Designing a minibinder against a bacterial tail fiber assembly protein

The target is a bacterial tail fiber assembly protein, possibly just one domain of it.

Target sequence: MNLKSYLHDRAPHFDESEIAPIHLADLNGRHYYSFAEDVTPPSGGKAVGEDELGDVLSNSQLIRQIKEEAGRRITNIAPVWKQQNALADLYLLGGRSDLTDDEQETLTKAQALLTEISRLRSRSDAIEASFLEGVAVDYITDIAWEDEDA

Starting binder sequence: SLFDMTEEEFEAYVEELRRETGASDSDLEWFKNAYREFRSSGLSPRRSAALAAIIAAHLRRIERKRRR

Here is the predicted structure of the unmutated complex.
């Protein structure tokens, strides 16, 4: 496999075909691709060196897709306005000792929601790190996002 | 850690991953060959493993789109 980068102004266009390259990242005005061994990369590409791969992989299209999947799962739990209300509820009600029963129920629900959102963000971070360590995770499946501890 | 594994340790790791995840023999062989190819081009063990895993995920996504 061949790794090449292209300036954004000279980035080649590819159809989705069997021989299309894998689009790894867009970073610092360059587009990064992995070409199959039997494919000649278009002219104008630069070889991708070890020294730039850390940033390329950390900013890769796959890492963005994992973050987007986490975002879809979080929004499926609660739309953004409900998330914002839960944060406001925590700010206004948290740390007080004189809450009514209704206020305590509101605080408890806000805490539960924000805890689940935090868990999903932590799972995203773990899946991303797994890939950067060379361990693929099938992140579109529900099992990848389930609790790993009790 | 994959960062400093020998080739022998890497192959043992990949075989254990097959057992734990149920990945097909062809998927694992592809991954191993990709890793070895990146290593032979001068990339570190860490970068080679990460690239192989990331590219495999892209290929799986493409394959799923063709089946839908």
């Amino acid at each position: 496999m061949n790794l090449k980068s292209y300036l954004h102004d000279r980035a080649p266009h590819f159809d989705e075909s069997e021989i299309a390259p894998i689009h790894l990242a867009d970073l610092n005005g360059r587009h990064y691709y992995s070409f199959a061994e039997d494919v000649t990369p278009p002219s104008g590409g630069k070889a991708v060196g070890e020294d730039e791969l850390g940033d390329v992989l950390s900013n890769s299209q796959l890492i963005r897709q994992i973050k987007e999947e986490a975002g879809r799962r979080i929004t499926n739990i609660a739309p953004v306005w409900k998330q914002q209300n839960a944060l406001a509820d925590l700010y206004l009600l948290g740390g007080r000792s004189d809450l009514t029963d209704d206020e305590q129920e509101t605080l408890t629900k806000a805490q539960a929601l924000l805890t689940e959102i935090s868990r999903l963000r932590s799972r995203s971070d773990a899946i991303e790190a797994s890939f950067l360590e060379g361990v693929a995770v099938d992140y579109i499946t529900d099992i990848a996002w389930e609790d790993e501890d009790a | 850690s994959l960062f400093d594994m020998t080739e022998e340790e890497f192959e043992a790791y990949v075989e254990e991953l097959r057992r734990e995840t149920g990945a097909s023999d062809s998927d694992l062989e592809w991954f191993k060959n990709a890793y070895r190819e990146f290593r032979s081009s001068g990339l570190s063990p860490r970068r080679s493993a990460a690239l192989a895993a990331i590219i495999a995920a892209h290929l799986r996504r493409i394959e799923r789109k063709r089946r839908r």

Everything said here about structures and binding comes from computational prediction rather than measurement.

1. The first variant, F3->W/E37->D, is predicted to destabilize the complex severely. In the starting binder, F3 rests against the target's E133, while binder E37 hydrogen bonds to the backbone of target M1, close to the target's own E37. With the substitutions, the binder has no reliable placement on the target. Tryptophan may be too bulky, or aspartate too short to reach M1, but their effects cannot be separated. The starting design remains the parent sequence, the best so far and the basis for the next variant.

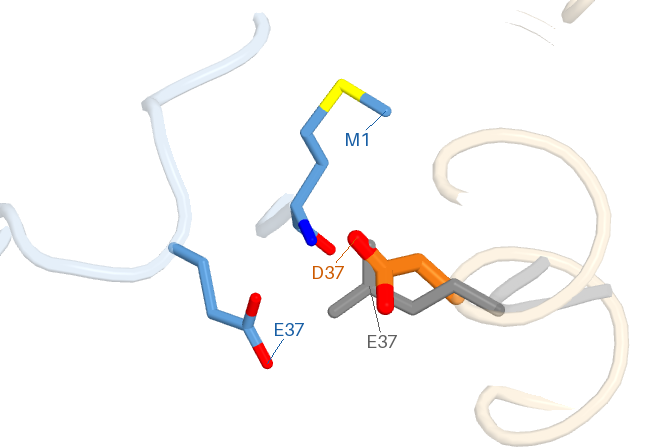
E37->D near target M1 and E37, with the variant overlaid on the parent's pose, the old side chain in gray, the new one in orange and target residues in blue. Only one of the repeated predictions is pictured each time, with dashes for its possible hydrogen bonds; a bond that most other predictions lack is treated as absent in the text.

2. With I62->V/R66->N, the prediction is a much less stable complex. Both positions lie in the binder's third helix, where I62 only grazes target I22 and R66 has no lasting partner. Such sparse contacts do not explain why the variant loses a well-defined pose. Valine and asparagine both favor helices less than the residues they replace, which may contribute. Neither is kept.

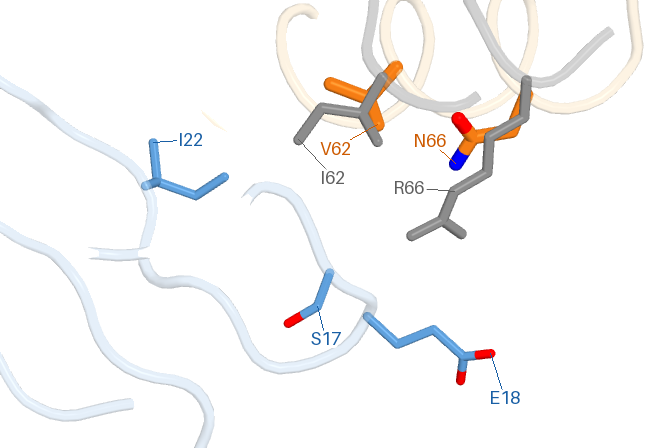
I62->V/R66->N overlaid on the parent's pose, with target S17, E18 and I22.

3. L43->A is predicted to destabilize the complex strongly. L43 sits in the binder loop before the third helix and lies against target E50 and L53. Alanine is too small to fill the same space, and the binder no longer settles into a convincing position. This single substitution suggests that the leucine anchors the loop, so the parent sequence retains it.

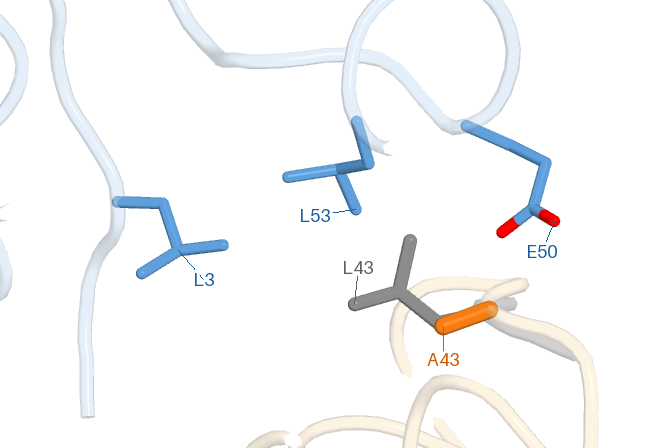
L43->A overlaid on the parent's pose, with target L3, E50 and L53.

4. For A49->I, the models point to a large destabilization. A49, in the binder's third helix, just brushes target E133 and G134, and with isoleucine there the binding pose becomes uncertain. A light contact need not mean spare room: a larger side chain may crowd the target or the binder's own helices. Alanine stays.

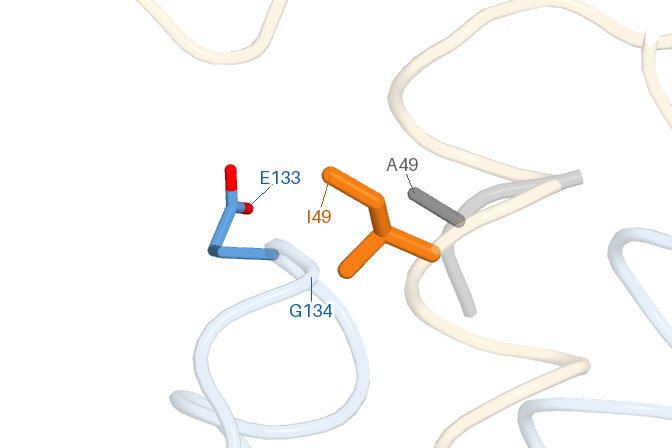
A49->I beside target E133 and G134.

5. E20->R is predicted to stabilize the complex. In the binder's first helix, E20 has no steady contact with the target, and the arginine only skims target V135. The clearer gains are elsewhere, as binder Y13 hydrogen bonds to the backbone of target G134 and binder R46 forms a salt bridge with target E133. Exchanging a negative charge for a positive one plausibly helps the binder settle against this acidic target. The variant becomes the parent sequence.

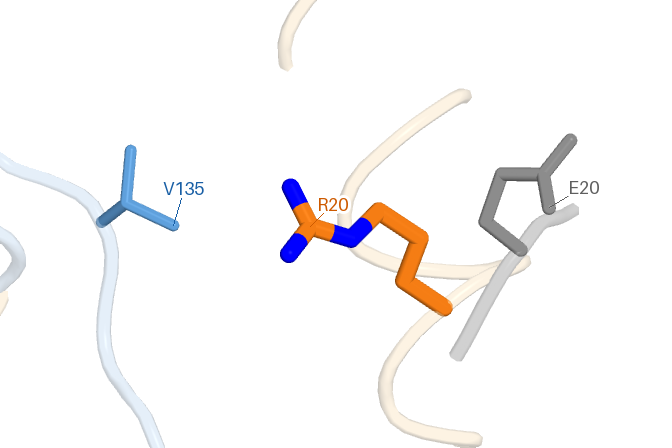
E20->R with target V135.

6. The variant I62->R yields a more stable predicted complex. Where the isoleucine hardly reached target I22, the arginine lies against target A20 and hydrogen bonds to the backbone of E18, A20 and P21. Binder A53 also picks up contact with target F131. Arginine seems well matched to this target loop, because its long side chain ends in a group that can donate hydrogen bonds to several carbonyl oxygens at once. R62 joins R20 in the parent sequence.

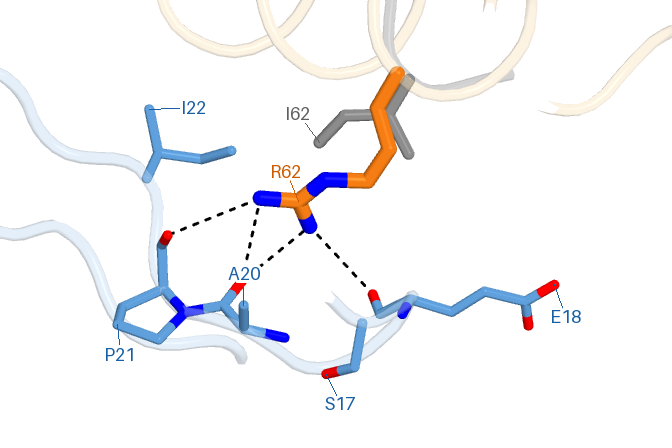
I62->R with target S17, E18, A20, P21 and I22.

7. Together, L28->A/A57->M are predicted to stabilize the complex. Position 28, in the binder's second helix, has no regular target contact before or after. In the third helix, A57 touches target L62 and F131, and methionine keeps both while extending to D138 and Y139. Binder R61 now leans on target Y139 and hydrogen bonds to it, although binder Y13 loses its packing with target V135, as does binder A53 with target F131. A flexible hydrophobic side chain filling extra space is an appealing explanation, but the benefit belongs to the pair. Both substitutions are carried forward.

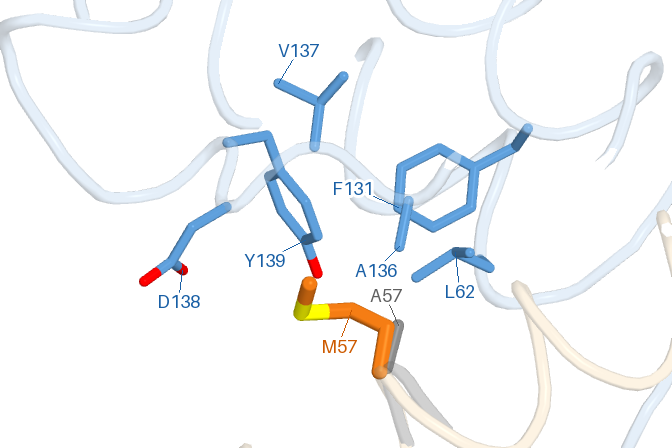
A57->M among target L62, F131, D138 and Y139.

8. L17->F/A49->L is predicted to destabilize the complex. L17, in the binder's first helix, rests on target V135, whereas phenylalanine meets A136 instead. Leucine at binder position 49 touches target E133 and G134 as lightly as alanine does. Binder Y13 even gains packing with target V135 and hydrogen bonds to the backbone of G134 and V135, so the contacts offer no clear cause. Crowding at position 49 would agree with the isoleucine result, though F17 could also be responsible. The pair is dropped.

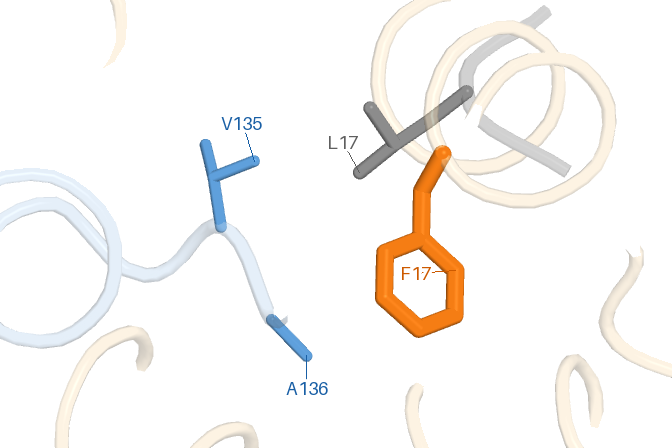
L17->F next to target V135 and A136.

9. T21->V/R61->Q leaves predicted stability about the same. In the binder's first helix, T21 has no consistent partner, and valine makes only glancing contact with target A136. Binder R61 hydrogen bonds to target Q65 and Y139 and packs against the latter, while glutamine keeps just the hydrogen bond to Y139. Binder E63 also ceases to sit near the like-charged target E18. Small gains and losses may cancel here, and the parent sequence is unchanged.

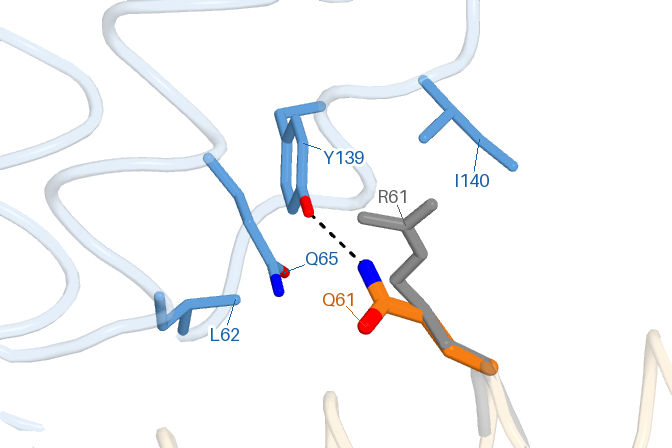
R61->Q with target L62, Q65, Y139 and I140.

10. With R62->H, the complex is expected to be less stable. In the current parent sequence, R62 lies on target A20 and hydrogen bonds to the backbone of S17, E18, A20 and P21. Histidine, shorter and mostly uncharged, holds none of these contacts. Binder R66 also loses its salt bridge to target E18, and relief of the repulsion between binder E63 and that same glutamate evidently does not compensate. The loop appears to need arginine's reach and multiple donors, so R62 stays.

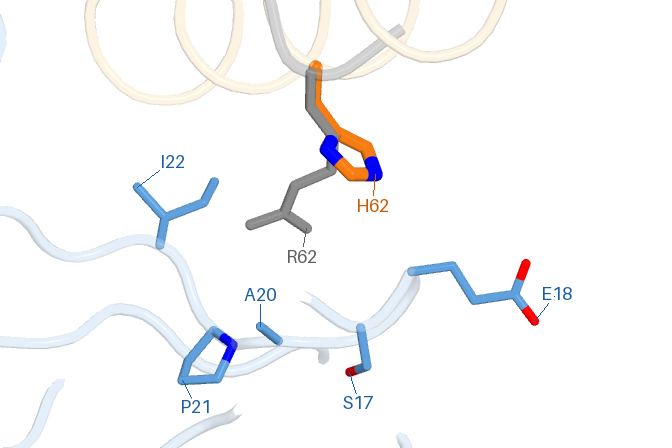
R62->H with target S17, E18, A20, P21 and I22.

11. R61->Q on its own makes no appreciable difference to predicted stability. As before, the binder's glutamine preserves the hydrogen bond to target Y139 but gives up the packing on that ring and the bond to target Q65. Those extra contacts therefore seem dispensable, and comparison with variant 9 suggests that T21->V has little effect too. The parent sequence keeps R61.

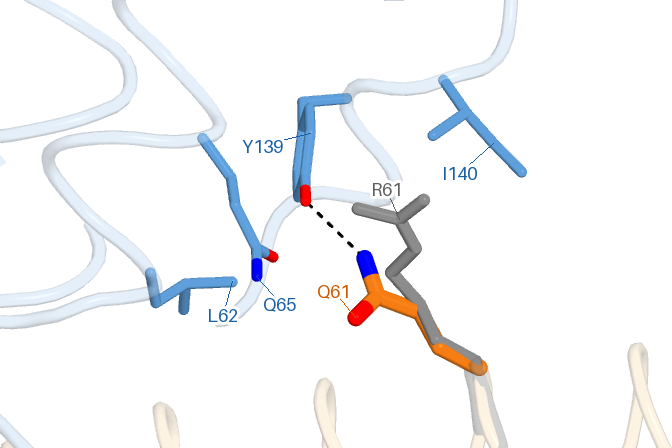
R61->Q alone, shown with target L62, Q65, Y139 and I140.

12. R47->D is predicted to destabilize the complex. R47, early in the binder's third helix, lies across target E50 and L53, while aspartate contacts L53 and L57. Nearby, binder L43 loses its packing on target E50, binder S44 loses its backbone hydrogen bond to that residue, and binder F38 parts from target L3. The only gain elsewhere is binder E37 packing against target M1. The new negative charge probably repels E50 and unsettles the neighboring binder loop. The substitution is discarded.

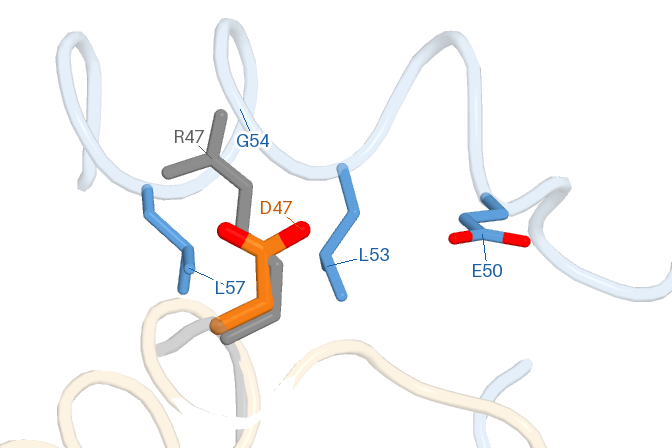
R47->D with target E50, L53, G54 and L57.

13. After S24->T, predicted stability is essentially unchanged. The position is in the loop between the binder's first two helices, and neither residue has a steady contact with the target. Binder E63 is again no longer close to target E18, without evident benefit. A conservative change away from the interface seems to be tolerated, but it is not adopted.

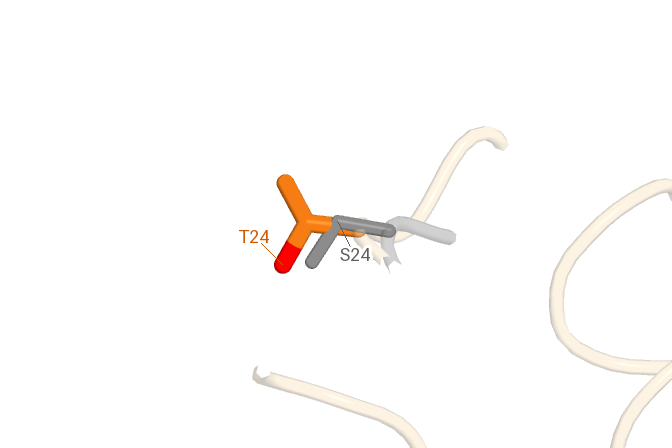
S24->T, with no target residue near enough to be drawn.

14. R47->A is predicted to neither stabilize nor destabilize the complex to any clear degree. The binder arginine's packing on target E50 and L53 gives way to faint contacts with E50, L53 and L57. This clarifies variant 12: since alanine is tolerated, the trouble there probably comes from introducing aspartate rather than from removing arginine. With nothing gained, R47 remains.

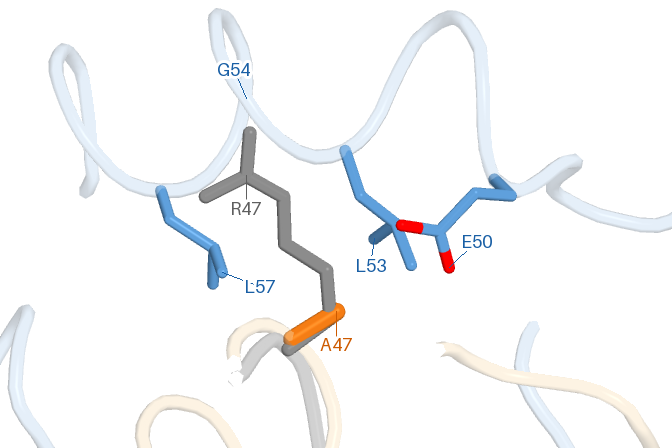
R47->A with target E50, L53, G54 and L57.

15. For E37->R/H58->E, the models show a complex about as stable as that of the parent sequence. In the binder's second helix, arginine replaces the repulsion from target E37 with packing and a salt bridge, but loses the hydrogen bond to the backbone of target M1. In the third helix, E58 keeps the histidine's contacts with target I22 and L62 and adds a hydrogen bond to the L62 backbone. Binder R61 also comes to rest on target Q65. The new contacts bring no net benefit, perhaps because the substitutions offset each other, and neither is retained.

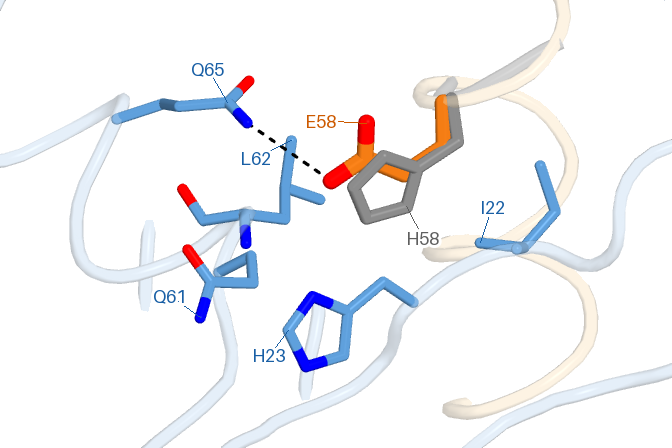
H58->E with target I22, H23, Q61, L62 and Q65.

16. R60->Q has little effect on the predicted stability of the complex. R60, in the binder's third helix, forms a salt bridge with target D138, which glutamine scarcely touches. Binder R64 pairs with the same aspartate, which may make the bridge from R60 redundant. The parent sequence stands.

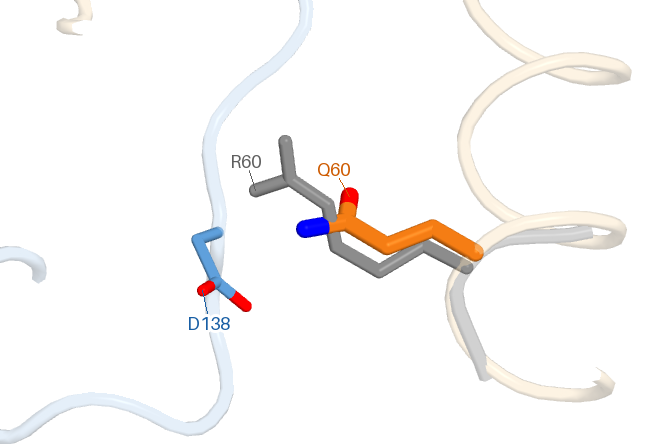
R60->Q beside target D138.

The best design overall is variant 7, which carries E20->R/L28->A/A57->M/I62->R. Its complex is predicted to be far more stable than the starting one, and its interface is modelled with confidence.

Final binder sequence: SLFDMTEEEFEAYVEELRRRTGASDSDAEWFKNAYREFRSSGLSPRRSAALAAIIAMHLRRRERKRRR

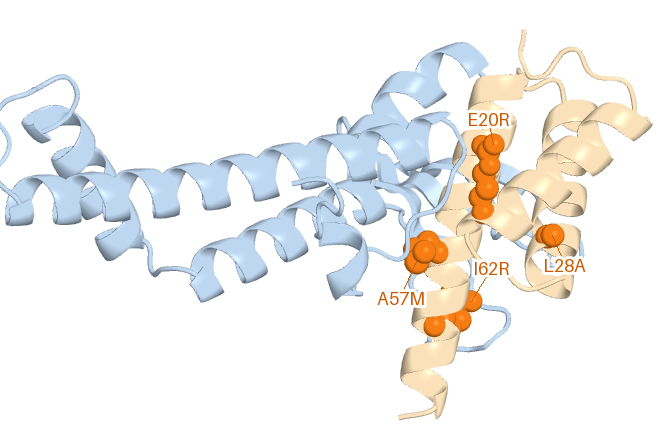
The whole final complex, with the target in pale blue, the binder in pale orange and the side chains that differ from the start as orange spheres.

For this target, the predictions favor a binder whose third helix lays hydrophobic side chains along the surface. Binder L51 meets target L3, L53 and L57, I54 meets L57, L62 and F131, and L59 meets I22, while W30 and F38 from the second helix cover target M1. These positions are never varied, so their importance is inferred from contacts alone. There is direct support for leucine at binder position 43, against target E50 and L53. Methionine at 57, reaching toward target Y139, is favored in combination with alanine at 28.

Around that core, the predictions favor arginine at binder position 62 to engage the target backbone from S17 to P21, and arginine over glutamate at 20. Binder R64 and R66 supply salt bridges to target D138 and E18, while positions 60 and 61 each accept glutamine, and 47 accepts alanine. The changes to avoid are trimming L43 to alanine, enlarging A49, putting histidine in place of R62, and placing aspartate at 47 beside target E50. The pairs F3->W/E37->D and I62->V/R66->N are also strongly disfavored, although the blame within each is unresolved.